Side-chain recognition between a minibinder and an L-PSP protein

The target is an endoribonuclease L-PSP protein from an unclassified Rutstroemia, possibly one domain of it.

Target sequence: MQPILCSKIPARKSFSVRLQSSHATKTPFAIYCSGQLPTGLDGKVVKGTMKDMTRACLSNLKDVLTAADSSLDKIVKVQIFLTRMKDFAEMNEEYVQWIKHAPARSCVAVKQLPKGVDIEIECVALP

Its site includes a helix bearing Asn60, Asp63, Val64, Thr66, Ala67 and Ala68, a strand bearing Ala24 and Lys26, and loops that supply Leu5, His23, Leu41 and Asp69. The binder is a helical minibinder of 63 residues.

Starting sequence: GKSIEERAEAIIRILQRNGIEIFIKNLKGLFTDEELEAILKVAEKYVDDPESFKEELKKVLKQ

Predicted starting complex, target first:
Amino acid sequence: MQPILCSKIPARKSFSVRLQSSHATKTPFAIYCSGQLPTGLDGKVVKGTMKDMTRACLSNLKDVLTAADSSLDKIVKVQIFLTRMKDFAEMNEEYVQWIKHAPARSCVAVKQLPKGVDIEIECVALP
Amino acid sequence: GKSIEERAEAIIRILQRNGIEIFIKNLKGLFTDEELEAILKVAEKYVDDPESFKEELKKVLKQ
């Protein structure tokens, strides 16, 4: 019997455009993390408030950094993409619970994000 | 850095979230080709046995 994971969708040519996934690039000087969507362990967008979505993004980002032998406290730059700037204060209430050393940060509103989500977070961290 | 156990658990969560084929594509920037190949062999062999997967993955990360 084939393992369930081996039947997952192979990369399709129509998906050659950039996917917003947990990809990161580790160099000797920095780890460049792809944007994280607010997805749970089942790969589906979490339901809930902007705080819940922010928490999911940061939890996913923490997993990527941990896999790379780094940590959230080594982040030097964060970029937050929202679809509505009215969500900034609620996002920030959750964000400050996770990122306490005040790294450089930009937050912008964009027209759309993948999977129709309202937040995506990427970062650069030290190894 | 993080403990080997914490790293293994994080890698497993990334795999669960993304599936094995997308996981491989997305993690090639975090690991050497040799490390990625070793992780893939463990994942293929133990995908249905999470505890063995974690223990074998820890051995790969320990090098």

The binder's first helix lies against the target helix, and its second reaches the strand. Each mutant is made from, and compared with, the best design so far, called the incumbent. All structures and binding changes described here are computational predictions, not experimental observations.

Mutant 1. Introduced into the binder, A10L gives a lower predicted affinity. Ala10, in the first helix, rests against target Asp63, Thr66 and Ala67, whereas the leucine variant cannot be placed reliably. The space probably suits a methyl group better than a bulky, branched side chain.

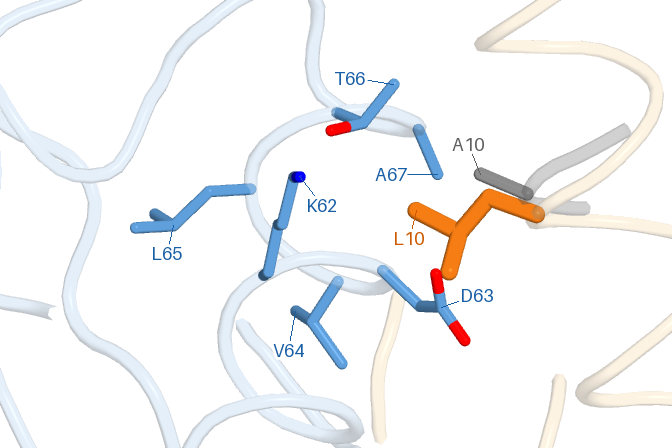
A10L overlaid on the earlier pose, with the old side chain gray, the new one orange and target residues, including Asp63, Thr66 and Ala67, blue. In every panel, a dashed line is a polar contact in that particular model; only those that persist from model to model count as bonds in the text.

Mutant 2. A second-helix mutation, E21P, is predicted to weaken binding. Glu21 only grazes target Ile9, yet the variant has no dependable bound arrangement. Proline lacks an amide hydrogen and constrains the backbone, so it may distort the binder locally.

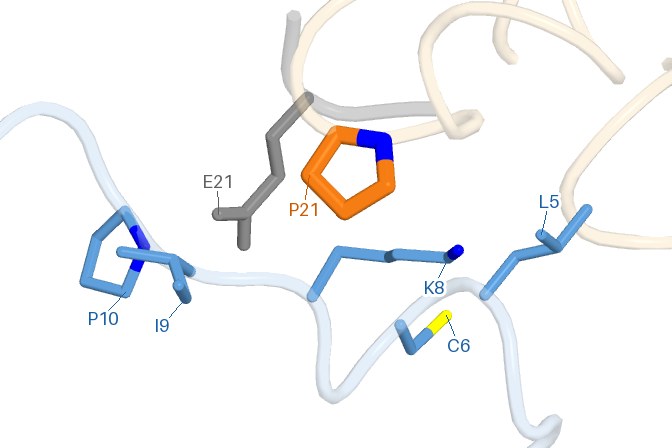
E21P overlaid on the earlier pose, near target Leu5, Lys8 and Ile9.

Mutant 3. The modelled interaction between the target and the R13N variant suffers. Arg13, in the first helix, lies against target Leu41 and forms a salt bridge with Asp63. The variant's placement is uncertain, but a short, neutral asparagine presumably replaces neither arginine's reach nor its charge.

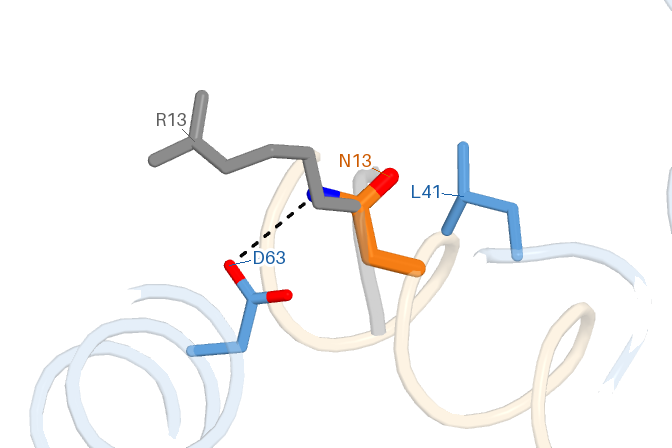
R13N with target Leu41 and Asp63.

Mutant 4. Following I11L+Q16T, the binder is expected to bind more weakly. In the first helix, Ile11 contacts target Ala67 and Gln16 brushes Leu41; the double mutant finds no clear pose. Threonine's β-branch may destabilize the helix, although the two mutations are not separated here.

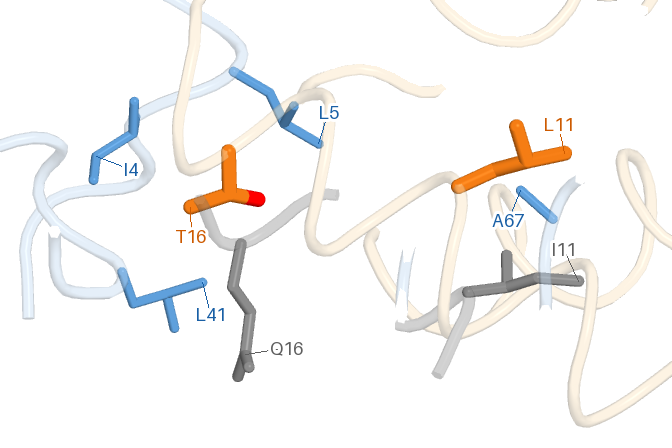
I11L+Q16T with target Ile4, Leu5, Leu41 and Ala67.

Mutant 5. Introduced alone, Q16I compromises the computed affinity. Gln16 has only its glancing contact with target Leu41 to lose, which hardly explains why the binding mode becomes uncertain. Isoleucine, like threonine, is β-branched, a shape that may fit this helical position poorly.

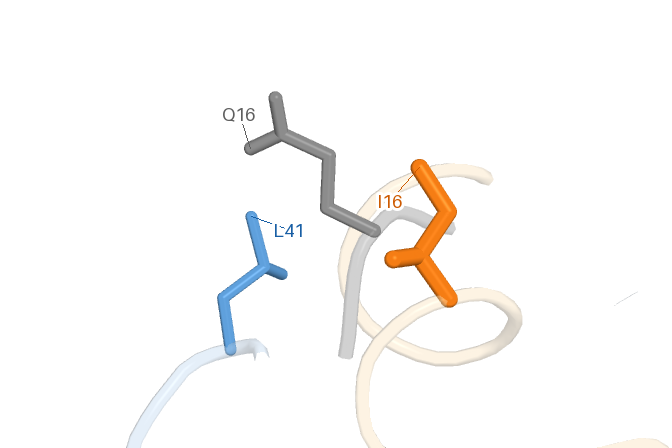
Q16I beside target Leu41.

Mutant 6. The pair G1K+R17L weakens predicted binding. The binder's terminal Gly1 scarcely meets target Asp69, but Arg17, in the first helix, hydrogen-bonds to Asn60 and pairs with the charge of Asp63. No reliable complex emerges. Leucine can make neither polar interaction, a plausible cause, though Lys1 may contribute.

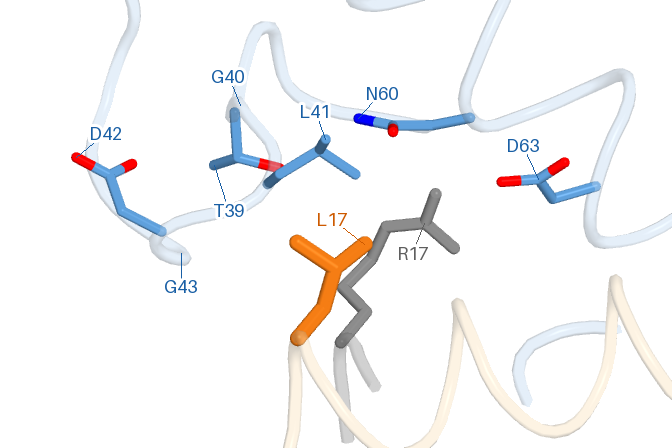
R17L with target Leu41, Asn60 and Asp63.

Mutant 7. The computed interaction with the K2T+R7S variant suffers. Lys2, in the binder's opening loop, touches target Thr66 and Ser71 and makes a backbone hydrogen bond to Asp69. Arg7, in the first helix, leans on Asp69 and hydrogen-bonds to the backbone of Ala67. The variant has no settled pose. Serine may be too short to replace arginine, but either mutation could be responsible.

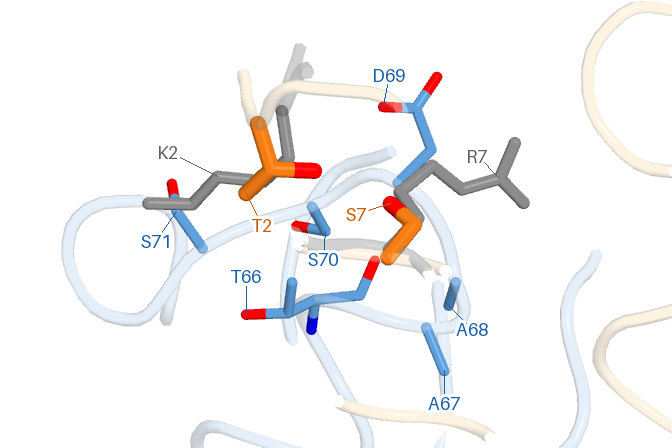
K2T+R7S overlaid on the earlier pose, with target Thr66 through Ser71.

Mutant 8. Following K2D+I11L, the binder is predicted to bind more strongly, and this mutant becomes the incumbent. Asp2 gives up the lysine's contacts with target Thr66, Asp69 and Ser71, while Leu11 rests on Ala67 as isoleucine does. The binder shifts, bringing its Arg7 onto target Thr66 and its Asn26 onto target Ser22. This repositioning, or leucine's preference for helices, may account for the gain. Neither mutation can be credited alone, particularly as I11L also appears in the less favorable mutant 4.

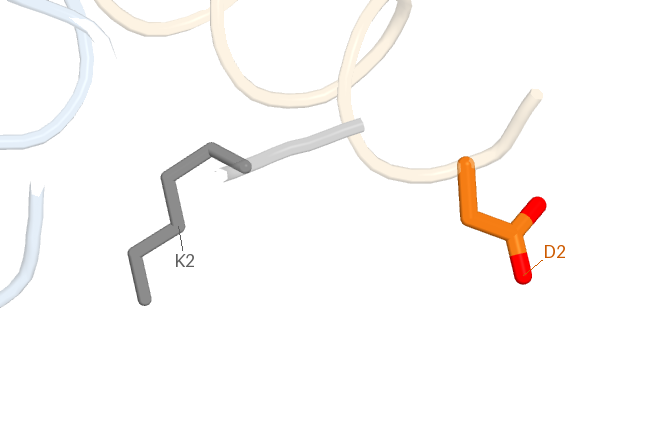
K2D with the old binder overlaid on the new pose, and no target residue near enough to draw.

Mutant 9. Introduced into the new incumbent, N18F lowers the predicted affinity. Binder Asn18 just reaches target His23, and phenylalanine packs against it more fully. However, the binder moves and its Asn26 loses target Ser22, suggesting that the ring gains its contact at the expense of the fit nearby.

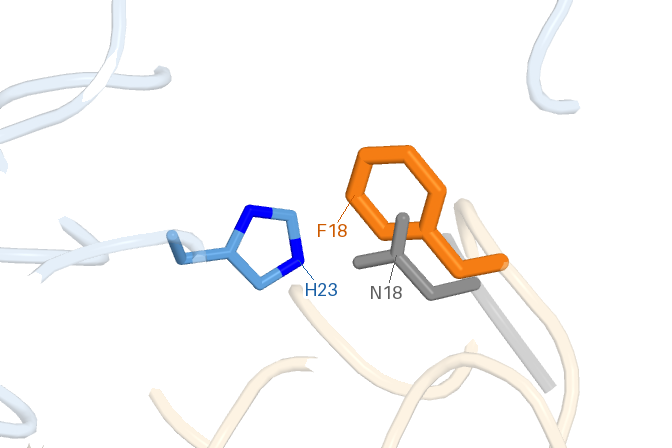
N18F beside target His23.

Mutant 10. A double aromatic substitution, R13Y+N26Y, greatly weakens modelled binding. Tyrosine cannot keep Arg13's salt bridge to target Asp63. Asn26, in the second helix, contacts target Ser22 and His23 and shares a backbone hydrogen bond with the latter. Since the variant cannot be positioned with confidence, lost charge at 13 and crowding at 26 both remain possible causes.

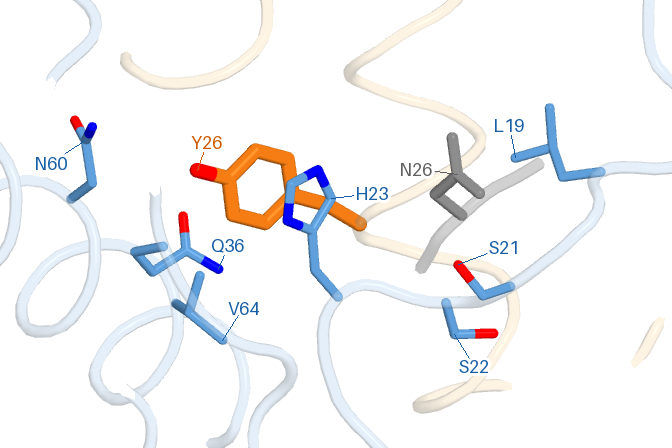
N26Y with target Leu19, Ser22, His23 and Val64.

Mutant 11. The predicted interaction between the target and the R17T variant suffers severely. Arg17's hydrogen bond to target Asn60 and salt bridge to Asp63 give way to an ill-defined complex. Threonine is polar, but probably too short to serve here, and it carries no charge.

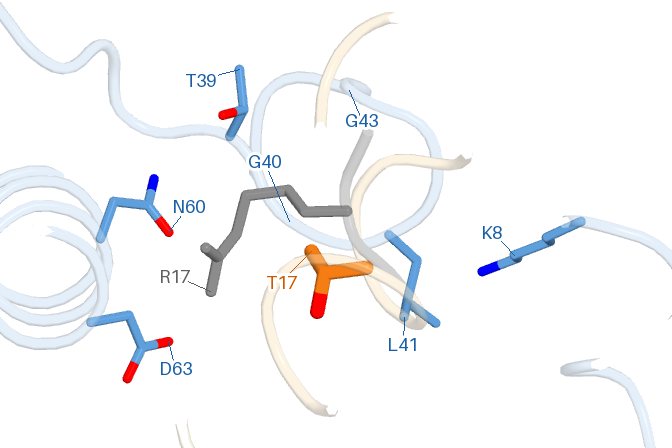
R17T with target Leu41, Asn60 and Asp63.

Mutant 12. Following R17L, now on its own, the binder is expected to bind far more weakly. Again no trustworthy pose replaces the one that links Arg17 to target Asn60 and Asp63. Leucine favors helices, so its failure alongside threonine points to a need for arginine's long, charged side chain.

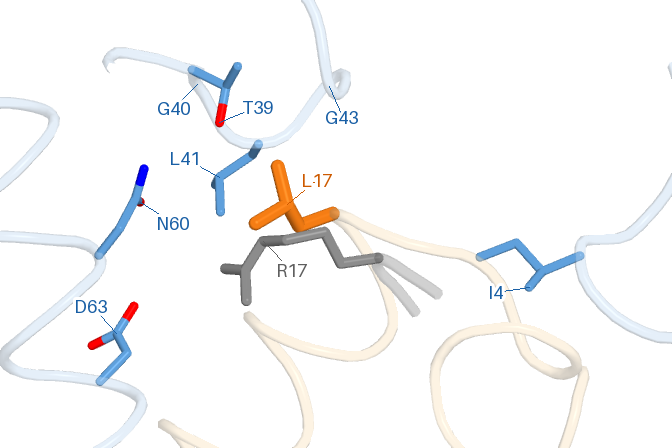
R17L with target Ile4, Leu41, Asn60 and Asp63.

Mutant 13. Introduced together, R7Y+Q16W give a much lower computed affinity. Arg7 contacts target Thr66 and Asp69 and bonds to the Ala67 backbone, while Gln16 skims Leu5 and Leu41. Where the variant sits is unclear. Removing a positive charge beside Asp69 may matter, as may the bulk of either ring.

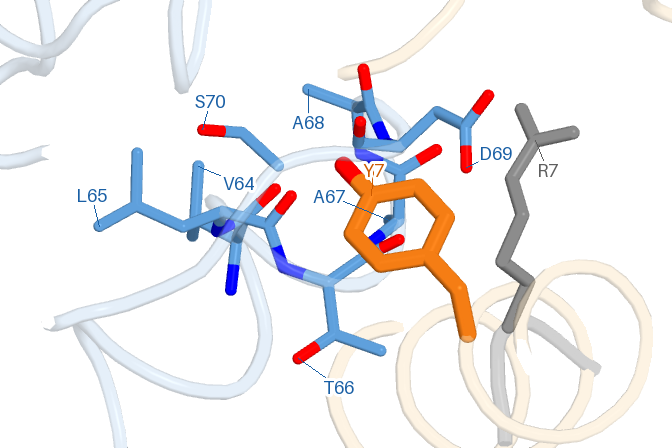
R7Y overlaid on the earlier pose, with target Thr66, Ala67 and Asp69.

Mutant 14. The combination Q16D+N26S weakens predicted binding. Asp16 keeps a marginal contact with target Leu41 but none with Leu5. Ser26 retains the packing and backbone bond with target His23 and adds another hydrogen bond to it, yet no longer meets Ser22. The added bond apparently fails to offset the lost packing, a carboxylate near nonpolar Leu41, or both.

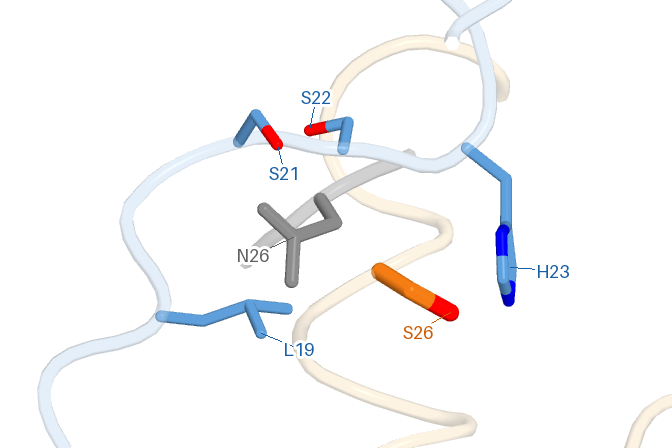
N26S with target Leu19, Ser21, Ser22 and His23.

Mutant 15. The modelled interaction with the F53W variant suffers. Neither ring at this position in the binder's fourth helix holds a lasting target contact, so direct contacts offer no explanation. The pose does change, perhaps because the larger indole alters the binder's internal packing.

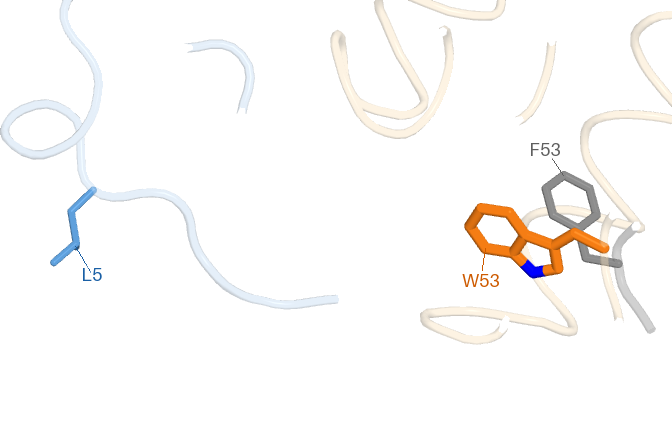
F53W with target Leu5.

Mutant 16. Following L15D+D48M, the binder is predicted to bind far more weakly. In the incumbent, neither first-helix Leu15 nor loop residue Asp48 steadily engages the target, and the variant has no convincing placement. The contacts leave the loss unexplained, though a charge in place of leucine could disturb the binder's hydrophobic packing.

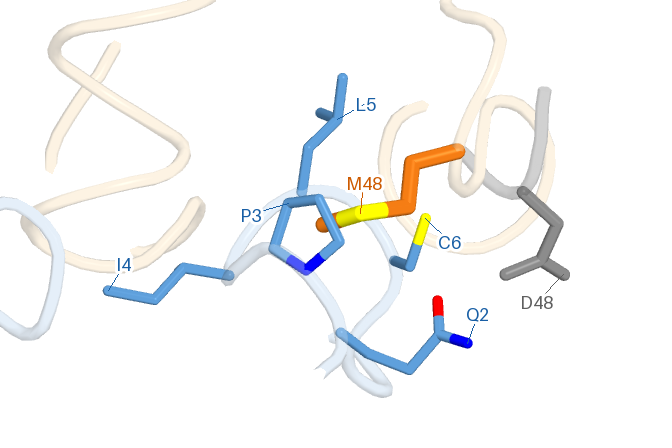
D48M overlaid on the earlier pose, with target Gln2 through Cys6.

Mutant 17. Introduced into the binder, N26L gives a greatly improved predicted affinity and is retained. Leu26 gives up asparagine's contact with target Ser22 and the backbone bond to His23, but still lies against His23 and now reaches Ala24 and Val64. The binder resettles, and its Gln16 gains target Ile4. Leucine probably succeeds by covering a nonpolar patch between the target's strand and helix. Serine may be too small for this and tyrosine too large, although both are tested only with a second mutation.

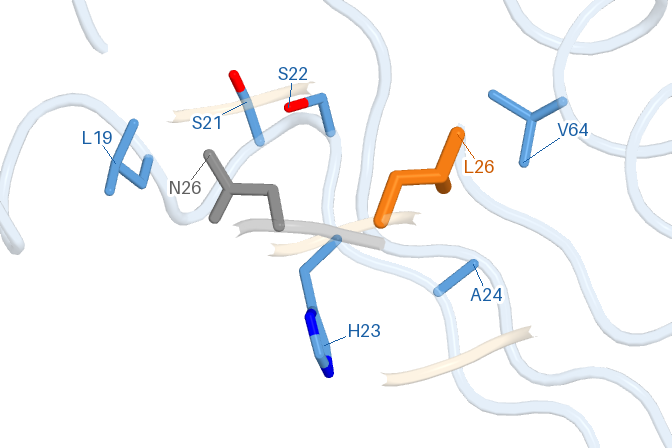
N26L with target Ser22, His23, Ala24 and Val64.

The best design overall is mutant 17, which carries K2D+I11L+N26L and is predicted to bind far more strongly than the starting design.

Final sequence: GDSIEERAEALIRILQRNGIEIFIKLLKGLFTDEELEAILKVAEKYVDDPESFKEELKKVLKQ

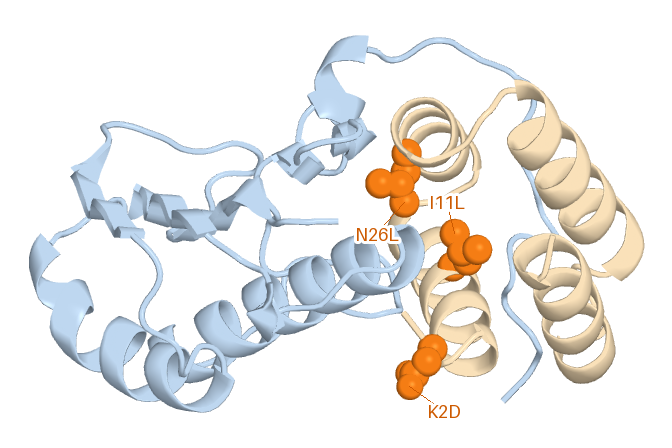
The final complex, with the target pale blue, the binder pale orange and the side chains of K2D+I11L+N26L as orange spheres.

The final interface is modelled with confidence, and the predictions favor a binder that combines charge pairing with close nonpolar fit. Long, positive side chains suit binder positions 13 and 17, where both arginines pair with target Asp63 and lie against Leu41, and Arg17 also bonds to Asn60. Arg7 appears useful at the target's Ala67 backbone, though it is never changed alone.

Binder position 10 favors a small residue against the target helix, and position 26 a medium aliphatic one that reaches target Ala24 and Val64. Around them, binder Leu11, Ile14 and Leu30 cover target Ala67, Val64 and Ala68 respectively, and Gly29 shares a backbone hydrogen bond with target Lys26.

The predictions argue against replacing the interface arginines, adding bulk at binder positions 10, 18 or 53, and placing proline at 21. They also favor keeping Gln16, since every mutant that replaces it fares worse.